# Pairing a Minibinder with an Exposed Strand

An exposed β-strand poses a twofold chemical problem: a partner must replace the water around its backbone with aligned hydrogen bonds, while also accommodating the side chains on either face. Here the strand belonged to a bacterial CBS domain containing protein, and the partner was a 65-residue minibinder. All structures and binding effects were inferred by computation rather than observed.

Target sequence: MKIEGEALLLRIFIGESDRVEGKLLYRKIVEILRENDIAGATVIRGIMGYGASSRIHTASILTLSGDLPVVIEAVDKEEKIKRVIPIIEKFITKGLITLEKVNVIKYI

Starting binder: MPTFRVTVTIDGVEKVEETEADDLVLGIDEDNNLYAFFISEEGVIKVTFGNVDEKDVSLDVEEVN

Here is the predicted structure of the unmutated complex.
Amino acid sequence: MKIEGEALLLRIFIGESDRVEGKLLYRKIVEILRENDIAGATVIRGIMGYGASSRIHTASILTLSGDLPVVIEAVDKEEKIKRVIPIIEKFITKGLITLEKVNVIKYI
Amino acid sequence: MPTFRVTVTIDGVEKVEETEADDLVLGIDEDNNLYAFFISEEGVIKVTFGNVDEKDVSLDVEEVN
Repeated sequence: MKIEGEALLLRIFIGESDRVEGKLLYRKIVEILRENDIAGATVIRGIMGYGASSRIHTASILTLSGDLPVVIEAVDKEEKIKRVIPIIEKFITKGLITLEKVNVIKYI
Repeated sequence: MPTFRVTVTIDGVEKVEETEADDLVLGIDEDNNLYAFFISEEGVIKVTFGNVDEKDVSLDVEEVN
């Protein structure tokens, strides 16, 4: 499937060793994205994290997960991204989910 | 909101990124590309430092405010 034009970038920040039903959470999320026909996901493993001077004031991912962060990025059509978010939210008790509007010029 | 200065040296080539953020995440993808994510209420700024596979890498992070 090719995506061109207006789309959403879904970015998820969670802990590397977070678990759900005995499975690593980041793996479960990638599985959900695949099951919901999201074209692909990039997984970026954290090697280091820092909080600002207000380090814990917003329950930062970096202080609550106990481990290094994992970042999952996916780009797809708005309707598909909006459909999958509530499914993913059920499994994330601590973390950060962000959306960003993007204009896809070329899907390679 | 403080400013984080990330200095990455890959095989002797130095790259410096200095950005205001509340939180900073440094990460490596499956292809060994090194990134920084600067996180604030305004969103996330992603910076790439390049590929680090089998290279000499040094990393320094400081809060400069």

The binder's third strand initially paired with the target between Arg45 and Ala52. Each step edited the parent sequence, meaning the best design up to that point.

## The paired strand and its flanks

The first step changed Asp22 to Ser, Leu24 to Gln and Phe37 to Met. Asp22 and Leu24 had made backbone hydrogen bonds to target Ala52 and Tyr50, respectively, while Phe37, on the fourth strand, covered target Arg11, Phe13, Ile44 and Val71. With these edits, the binder was predicted to bind less tightly. No reliable pose emerged, so the loss could not be traced to any contact.

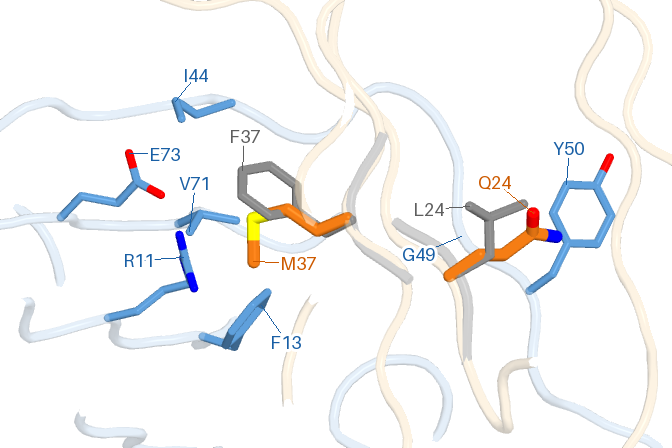
Phe37 to Met and Leu24 to Gln are overlaid on the parent pose near target Phe13 and Tyr50, with old side chains gray, new ones orange and target residues blue. Dashes in these pictures mark polar contacts in a single prediction; only those that persist from model to model count as bonds in the text.

Leu26 to Val and Ile28 to Glu altered two third-strand residues that rested against target Ile47, with Leu26 also reaching target Met48. The change helped predicted binding, and both edits were kept. The backbone hydrogen bonds survived but the packing was lost, so the contacts did not explain the gain.

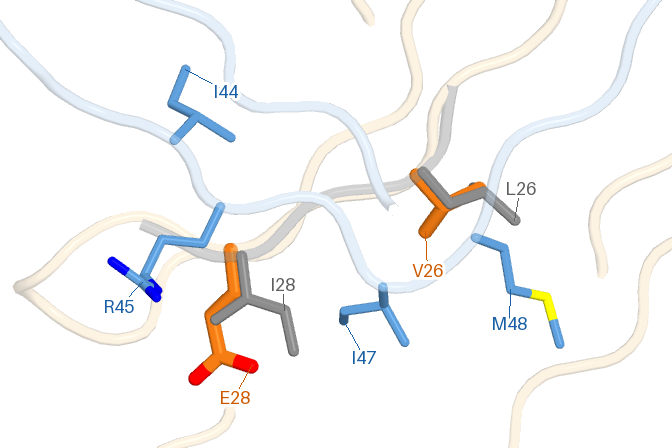
Leu26 to Val and Ile28 to Glu appear beside target Arg45, Ile47 and Met48.

Leu34 to Phe enlarged a fourth-strand residue that only grazed target Ile47. Were it adopted, the target would be held about equally tightly, according to the prediction, so Leu34 stayed. The ring reached target Ile47 and Ile61, suggesting that extra nonpolar contact there was worth little.

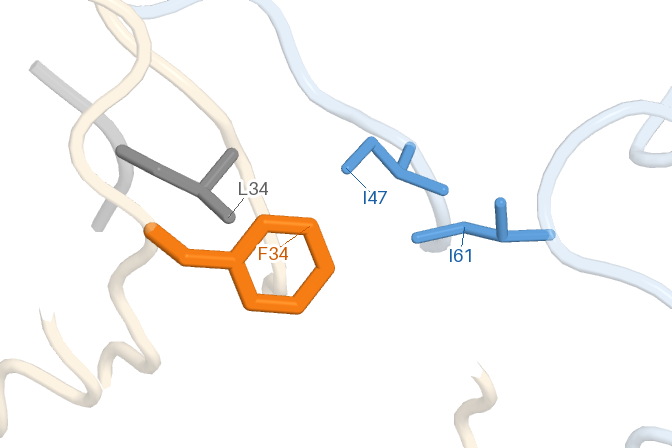
Leu34 to Phe is shown with target Ile47 and Ile61.

Val25 to Leu lengthened a third-strand side chain lying against target Phe13, Leu62 and Pro69. This variant was computed to bind better and became the parent sequence. Leucine touched target Phe13, Gly46 and Pro69, while binder Asp22 gained a backbone hydrogen bond, and Asp23 a salt bridge, to target Arg55. Its longer reach may have settled the neighbouring stretch of strand.

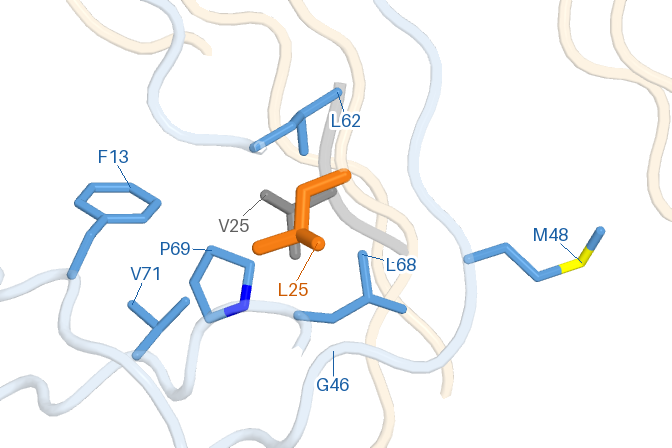
Val25 to Leu sits among target Phe13, Gly46, Leu62 and Pro69.

The next step combined Asp22 to Trp, Leu25 to Phe and Glu63 to Val. Asp22 had bonded to target Ala52 and Arg55, Leu25 had met target Phe13, and sixth-strand Glu63 had hydrogen-bonded to target Ser53. Against the parent sequence, the variant was predicted to bind far more weakly. Phe25 shifted toward target Ile44 and Val71, Val63 made no lasting contact, and the bonds to target Arg55 vanished. Crowding and lost polar anchors were both plausible causes.

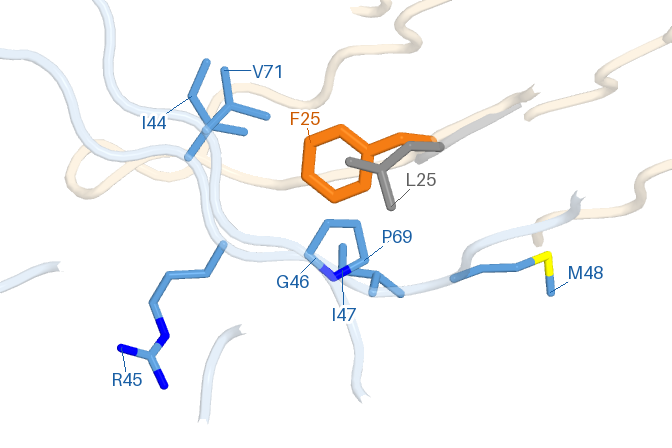
Leu25 to Phe is drawn with target Ile44, Gly46, Pro69 and Val71.

## The sheet face and its polar borders

Lys46 to Gln, Thr48 to Asp and Leu59 to Ile came together. On the fifth strand, Lys46 had formed a salt bridge with target Glu73 and Thr48 had lacked a stable partner; on the sixth, Leu59 had touched target Met48. The binder carrying these edits outperformed the parent sequence in predicted binding and replaced it. Gln46 hydrogen-bonded to both target Arg11 and Glu73, Asp48 remained unengaged, and Ile59 still met target Met48. An amide both donates and accepts hydrogen bonds, which may have suited the oppositely charged pair, although its contribution was not isolated.

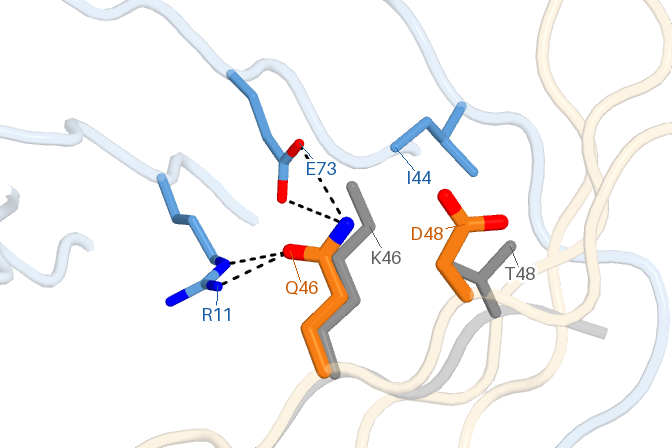
Lys46 to Gln and Thr48 to Asp appear with target Arg11, Ile44 and Glu73.

Ile39 to Lys, Val44 to Glu and Gln46 to Arg introduced charges along the fourth and fifth strands. Ile39 had contacted target Phe13 and Ile61, Val44 target Arg11 and Phe13, and Gln46 the charged pair. With these edits, the modelled binder bound far less tightly and had no dependable pose. The cost of stripping water from charges beside target Phe13 offered one explanation.

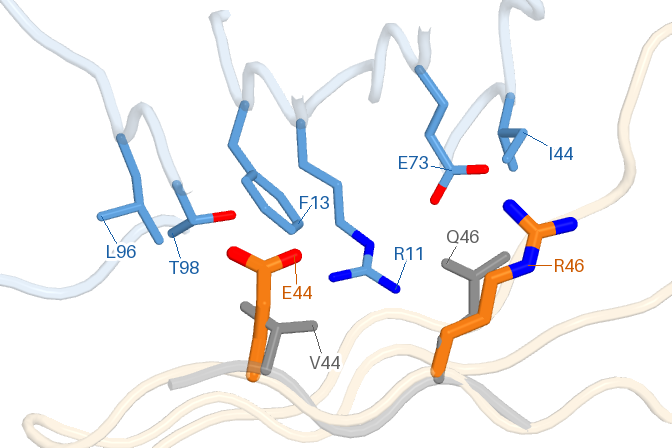
Gln46 to Arg and Val44 to Glu are overlaid on the parent pose near target Arg11, Phe13 and Glu73.

Leu25 to Phe was then paired with Glu63 to Arg, replacing residues that met target Phe13 and Ser53, respectively. The change hurt predicted binding severely. Phe25 retained target Phe13 and Arg63 leaned on target Tyr50, but the bonds to target Ser53 and Arg55 disappeared. Both Phe25 variants thus released target Arg55, hinting that the ring displaced the strand, though both also lacked Glu63.

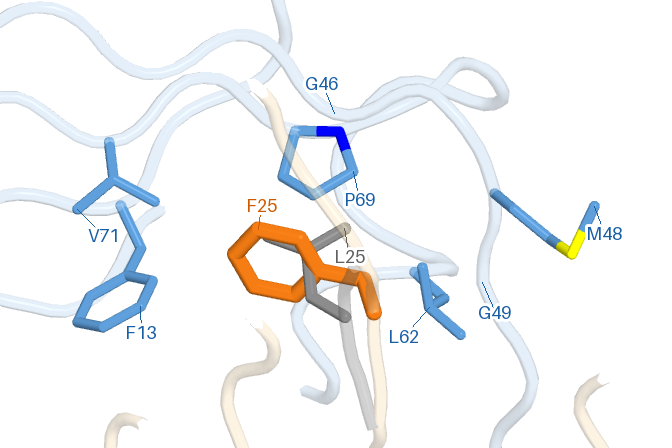
Leu25 to Phe is shown among target Phe13, Pro69 and Val71.

Another step made Phe37 to Tyr, Gln46 to Ile and Glu63 to Gln. Phe37 had covered target Phe13, Ile44 and Val71, Gln46 had bridged target Arg11 and Glu73, and Glu63 had held target Ser53. Were these edits adopted, the expected hold on the target would be far weaker. The complex could not be modelled with confidence; a buried hydroxyl or the missing amide at position 46 might have been responsible.

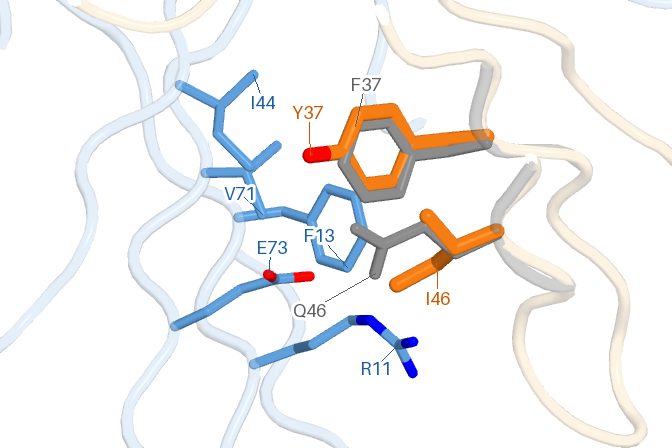
Phe37 to Tyr and Gln46 to Ile are overlaid on the parent pose near target Arg11, Phe13, Val71 and Glu73.

## The two ends of the pairing and the adjacent sheet

Glu28 to Asp shortened a residue whose backbone paired with target Arg45. The variant was predicted to bind about the same and was not retained. Asp28 added a salt bridge to that arginine, perhaps offset by packing lost at binder Val26, Asp29 and Gln46.

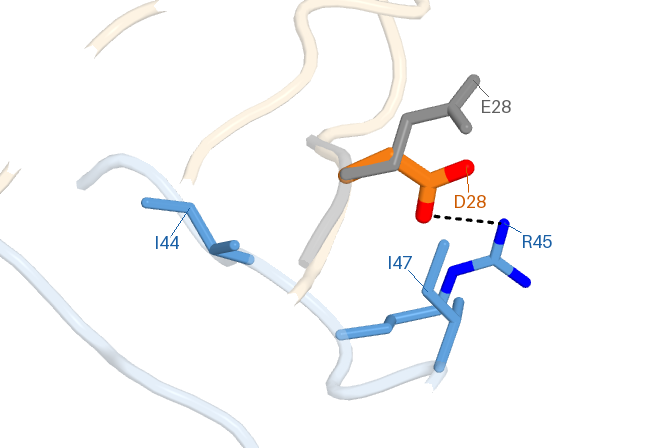
Glu28 to Asp lies beside target Ile44, Arg45 and Ile47.

Glu28 to Asp, opposite target Arg45, was next combined with Phe37 to His, over target Phe13, Ile44 and Val71. Relative to the parent sequence, computed binding was far weaker, and no clear pose formed. Since Asp28 alone had been neutral, histidine was the likely cause, its smaller, polar ring being a poor match for a hydrophobic patch.

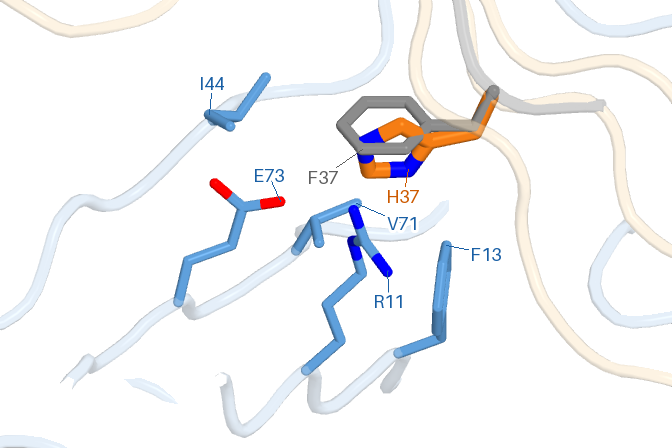
Phe37 to His is overlaid on the parent pose near target Phe13, Ile44 and Val71.

Asp23 to Glu extended a third-strand residue that bonded to target Arg55 and Ser60 and nestled against target Ile61 and Leu62. The binder carrying it underperformed the parent sequence in predicted binding. Glu23 kept both bonds and added one to the backbone of target Ile61, but no longer packed against that residue or target Leu62. The loop apparently fitted the shorter acid more closely.

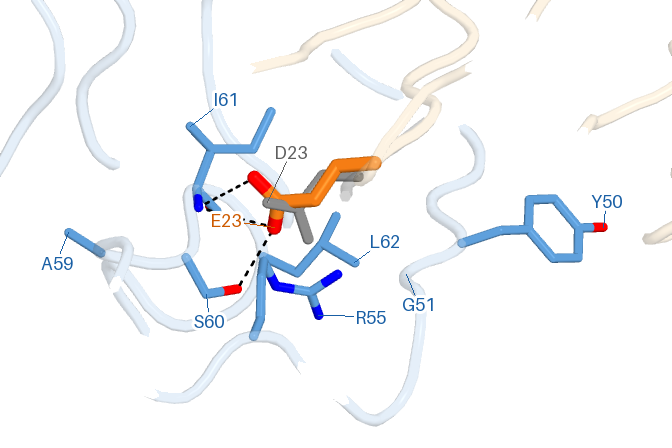
Asp23 to Glu is drawn with target Arg55, Ser60, Ile61 and Leu62.

Tyr35 to Phe and Gln46 to Arg altered a fourth-strand contact with target Ile44 and the bridge between target Arg11 and Glu73. With these edits, the binder was predicted to bind far less tightly, and its placement was uncertain. Both Arg46 variants had now fared badly, consistent with repulsion from target Arg11, although the lost tyrosine hydroxyl could also have mattered.

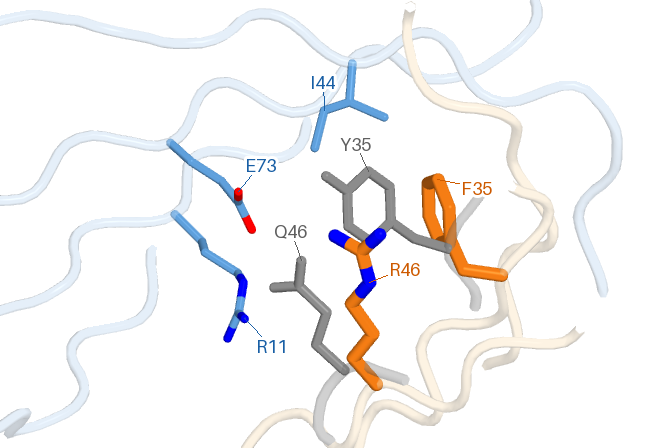
Gln46 to Arg and Tyr35 to Phe appear with target Arg11, Ile44 and Glu73.

Glu28 to Ile restored the starting residue at the position paired with target Arg45. The change was neutral for predicted binding, and Glu28 stayed. Ile28 kept the backbone hydrogen bond, which seemed to matter more there than the side chain did.

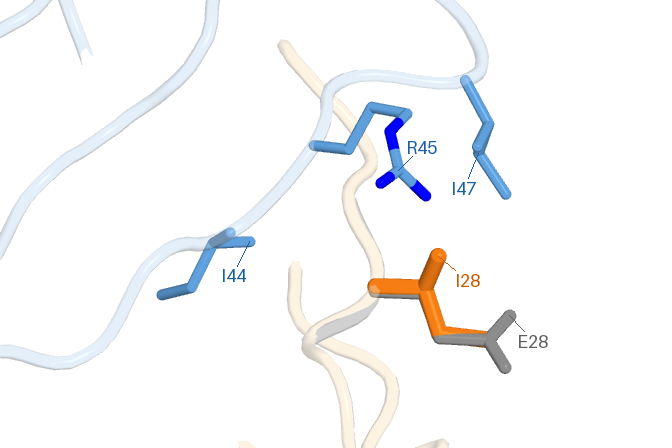
Glu28 to Ile is shown beside target Ile44, Arg45 and Ile47.

## The surface around target Tyr50

Phe4 to Leu, Glu28 to Arg and Val61 to Leu followed. Phe4, on the first strand, and Val61, on the sixth, had both touched target Tyr50, while Glu28 paired with target Arg45. Should these edits be adopted, the prediction ran, the target would be held more tightly, and all were carried forward. Leu4 met target Tyr50 and Ala52, Arg28 lay against target Ile47, and Leu61 spanned target Met48, Gly49 and Tyr50. Better packing along the target strand was a possible reason, with no single edit separable.

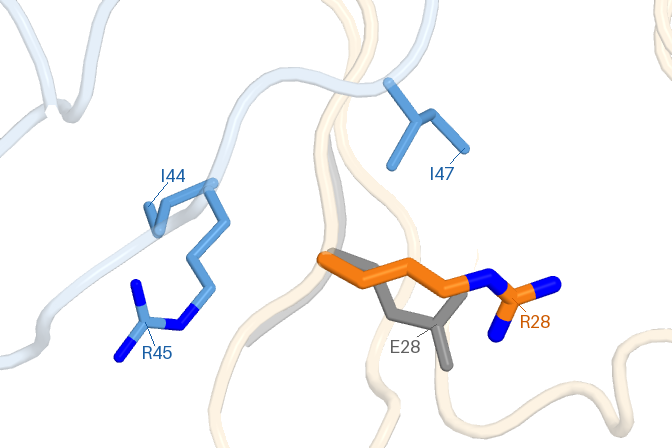
Glu28 to Arg is drawn with target Ile44, Arg45 and Ile47.

Leu4 to Phe and Leu34 to Ile changed one residue lying on target Tyr50 and Ala52 and another that brushed target Ile47. This variant was computed to bind worse. Phe4 exchanged target Ala52 for Gly51, Ile34 remained marginal, and binder Asp23 lost its salt bridge to target Arg55. The ring may have disturbed that end of the interface, though an effect of Ile34 could not be excluded.

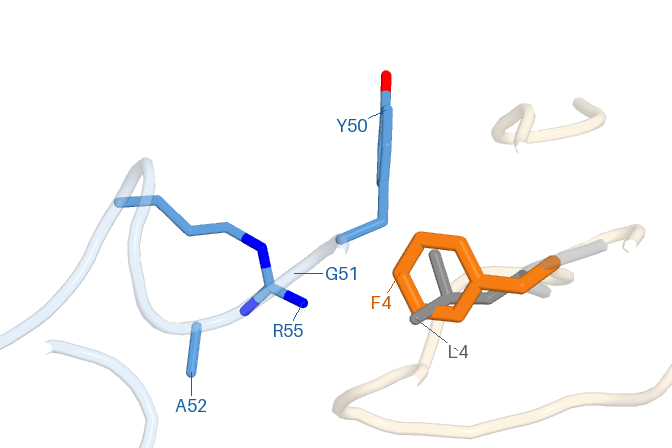
Leu4 to Phe appears near target Tyr50, Gly51, Ala52 and Arg55.

Asp23 to Glu, Leu25 to Val and Leu61 to Ile altered partners of target Arg55, Phe13 and Tyr50, respectively. Compared with the parent sequence, the variant was predicted to bind more weakly. Glu23 touched target Arg55 without a salt bridge, Val25 reached only target Pro69, and binder Ile61 missed target Gly49. These losses agreed with the earlier single edits favoring Asp23 and Leu25.

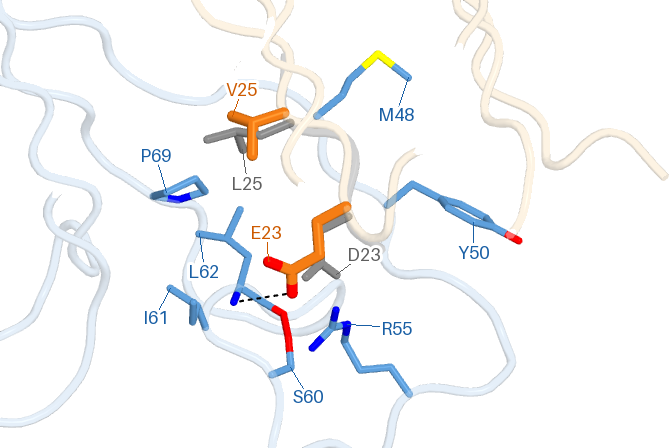
Asp23 to Glu and Leu25 to Val are shown with target Arg55, Ser60, Leu62 and Pro69.

## The interface as a whole

The best design carried Phe4 to Leu, Val25 to Leu, Leu26 to Val, Ile28 to Arg, Lys46 to Gln, Thr48 to Asp, Leu59 to Ile and Val61 to Leu. It was predicted to bind far better than the start, through a confidently modelled interface.

Its sequence was: MPTLRVTVTIDGVEKVEETEADDLLVGRDEDNNLYAFFISEEGVIQVDFGNVDEKDVSIDLEEVN

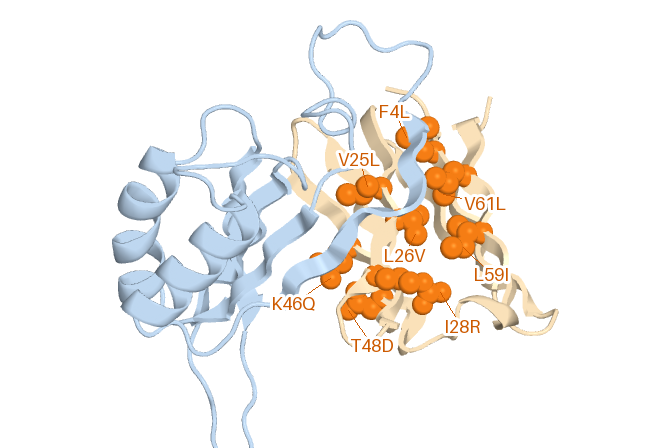
The whole complex is shown with the target pale blue, the binder pale orange and side chains differing from the start as orange spheres.

The predictions favored a binder strand paired through the backbones of positions 22, 24, 26 and 28, the last tolerating varied side chains. Beside it, they favored a hydrophobic cover for target Phe13 and its neighbours, formed by Leu25, Phe37, Ile39 and Val44, and leucines at positions 4 and 61 around target Tyr50. The preferred polar anchors were a short acid at 23 for target Arg55 and Ser60, a neutral amide at 46 for target Arg11 and Glu73, and glutamate at 63 for target Ser53.

The predictions most directly disfavored valine at 25, a longer acid at 23 and histidine at 37. On the less specific evidence of combined edits, they also argued against phenylalanine at 25, tyrosine at 37, charges at 39 and 44, arginine at 46, and replacing Glu63.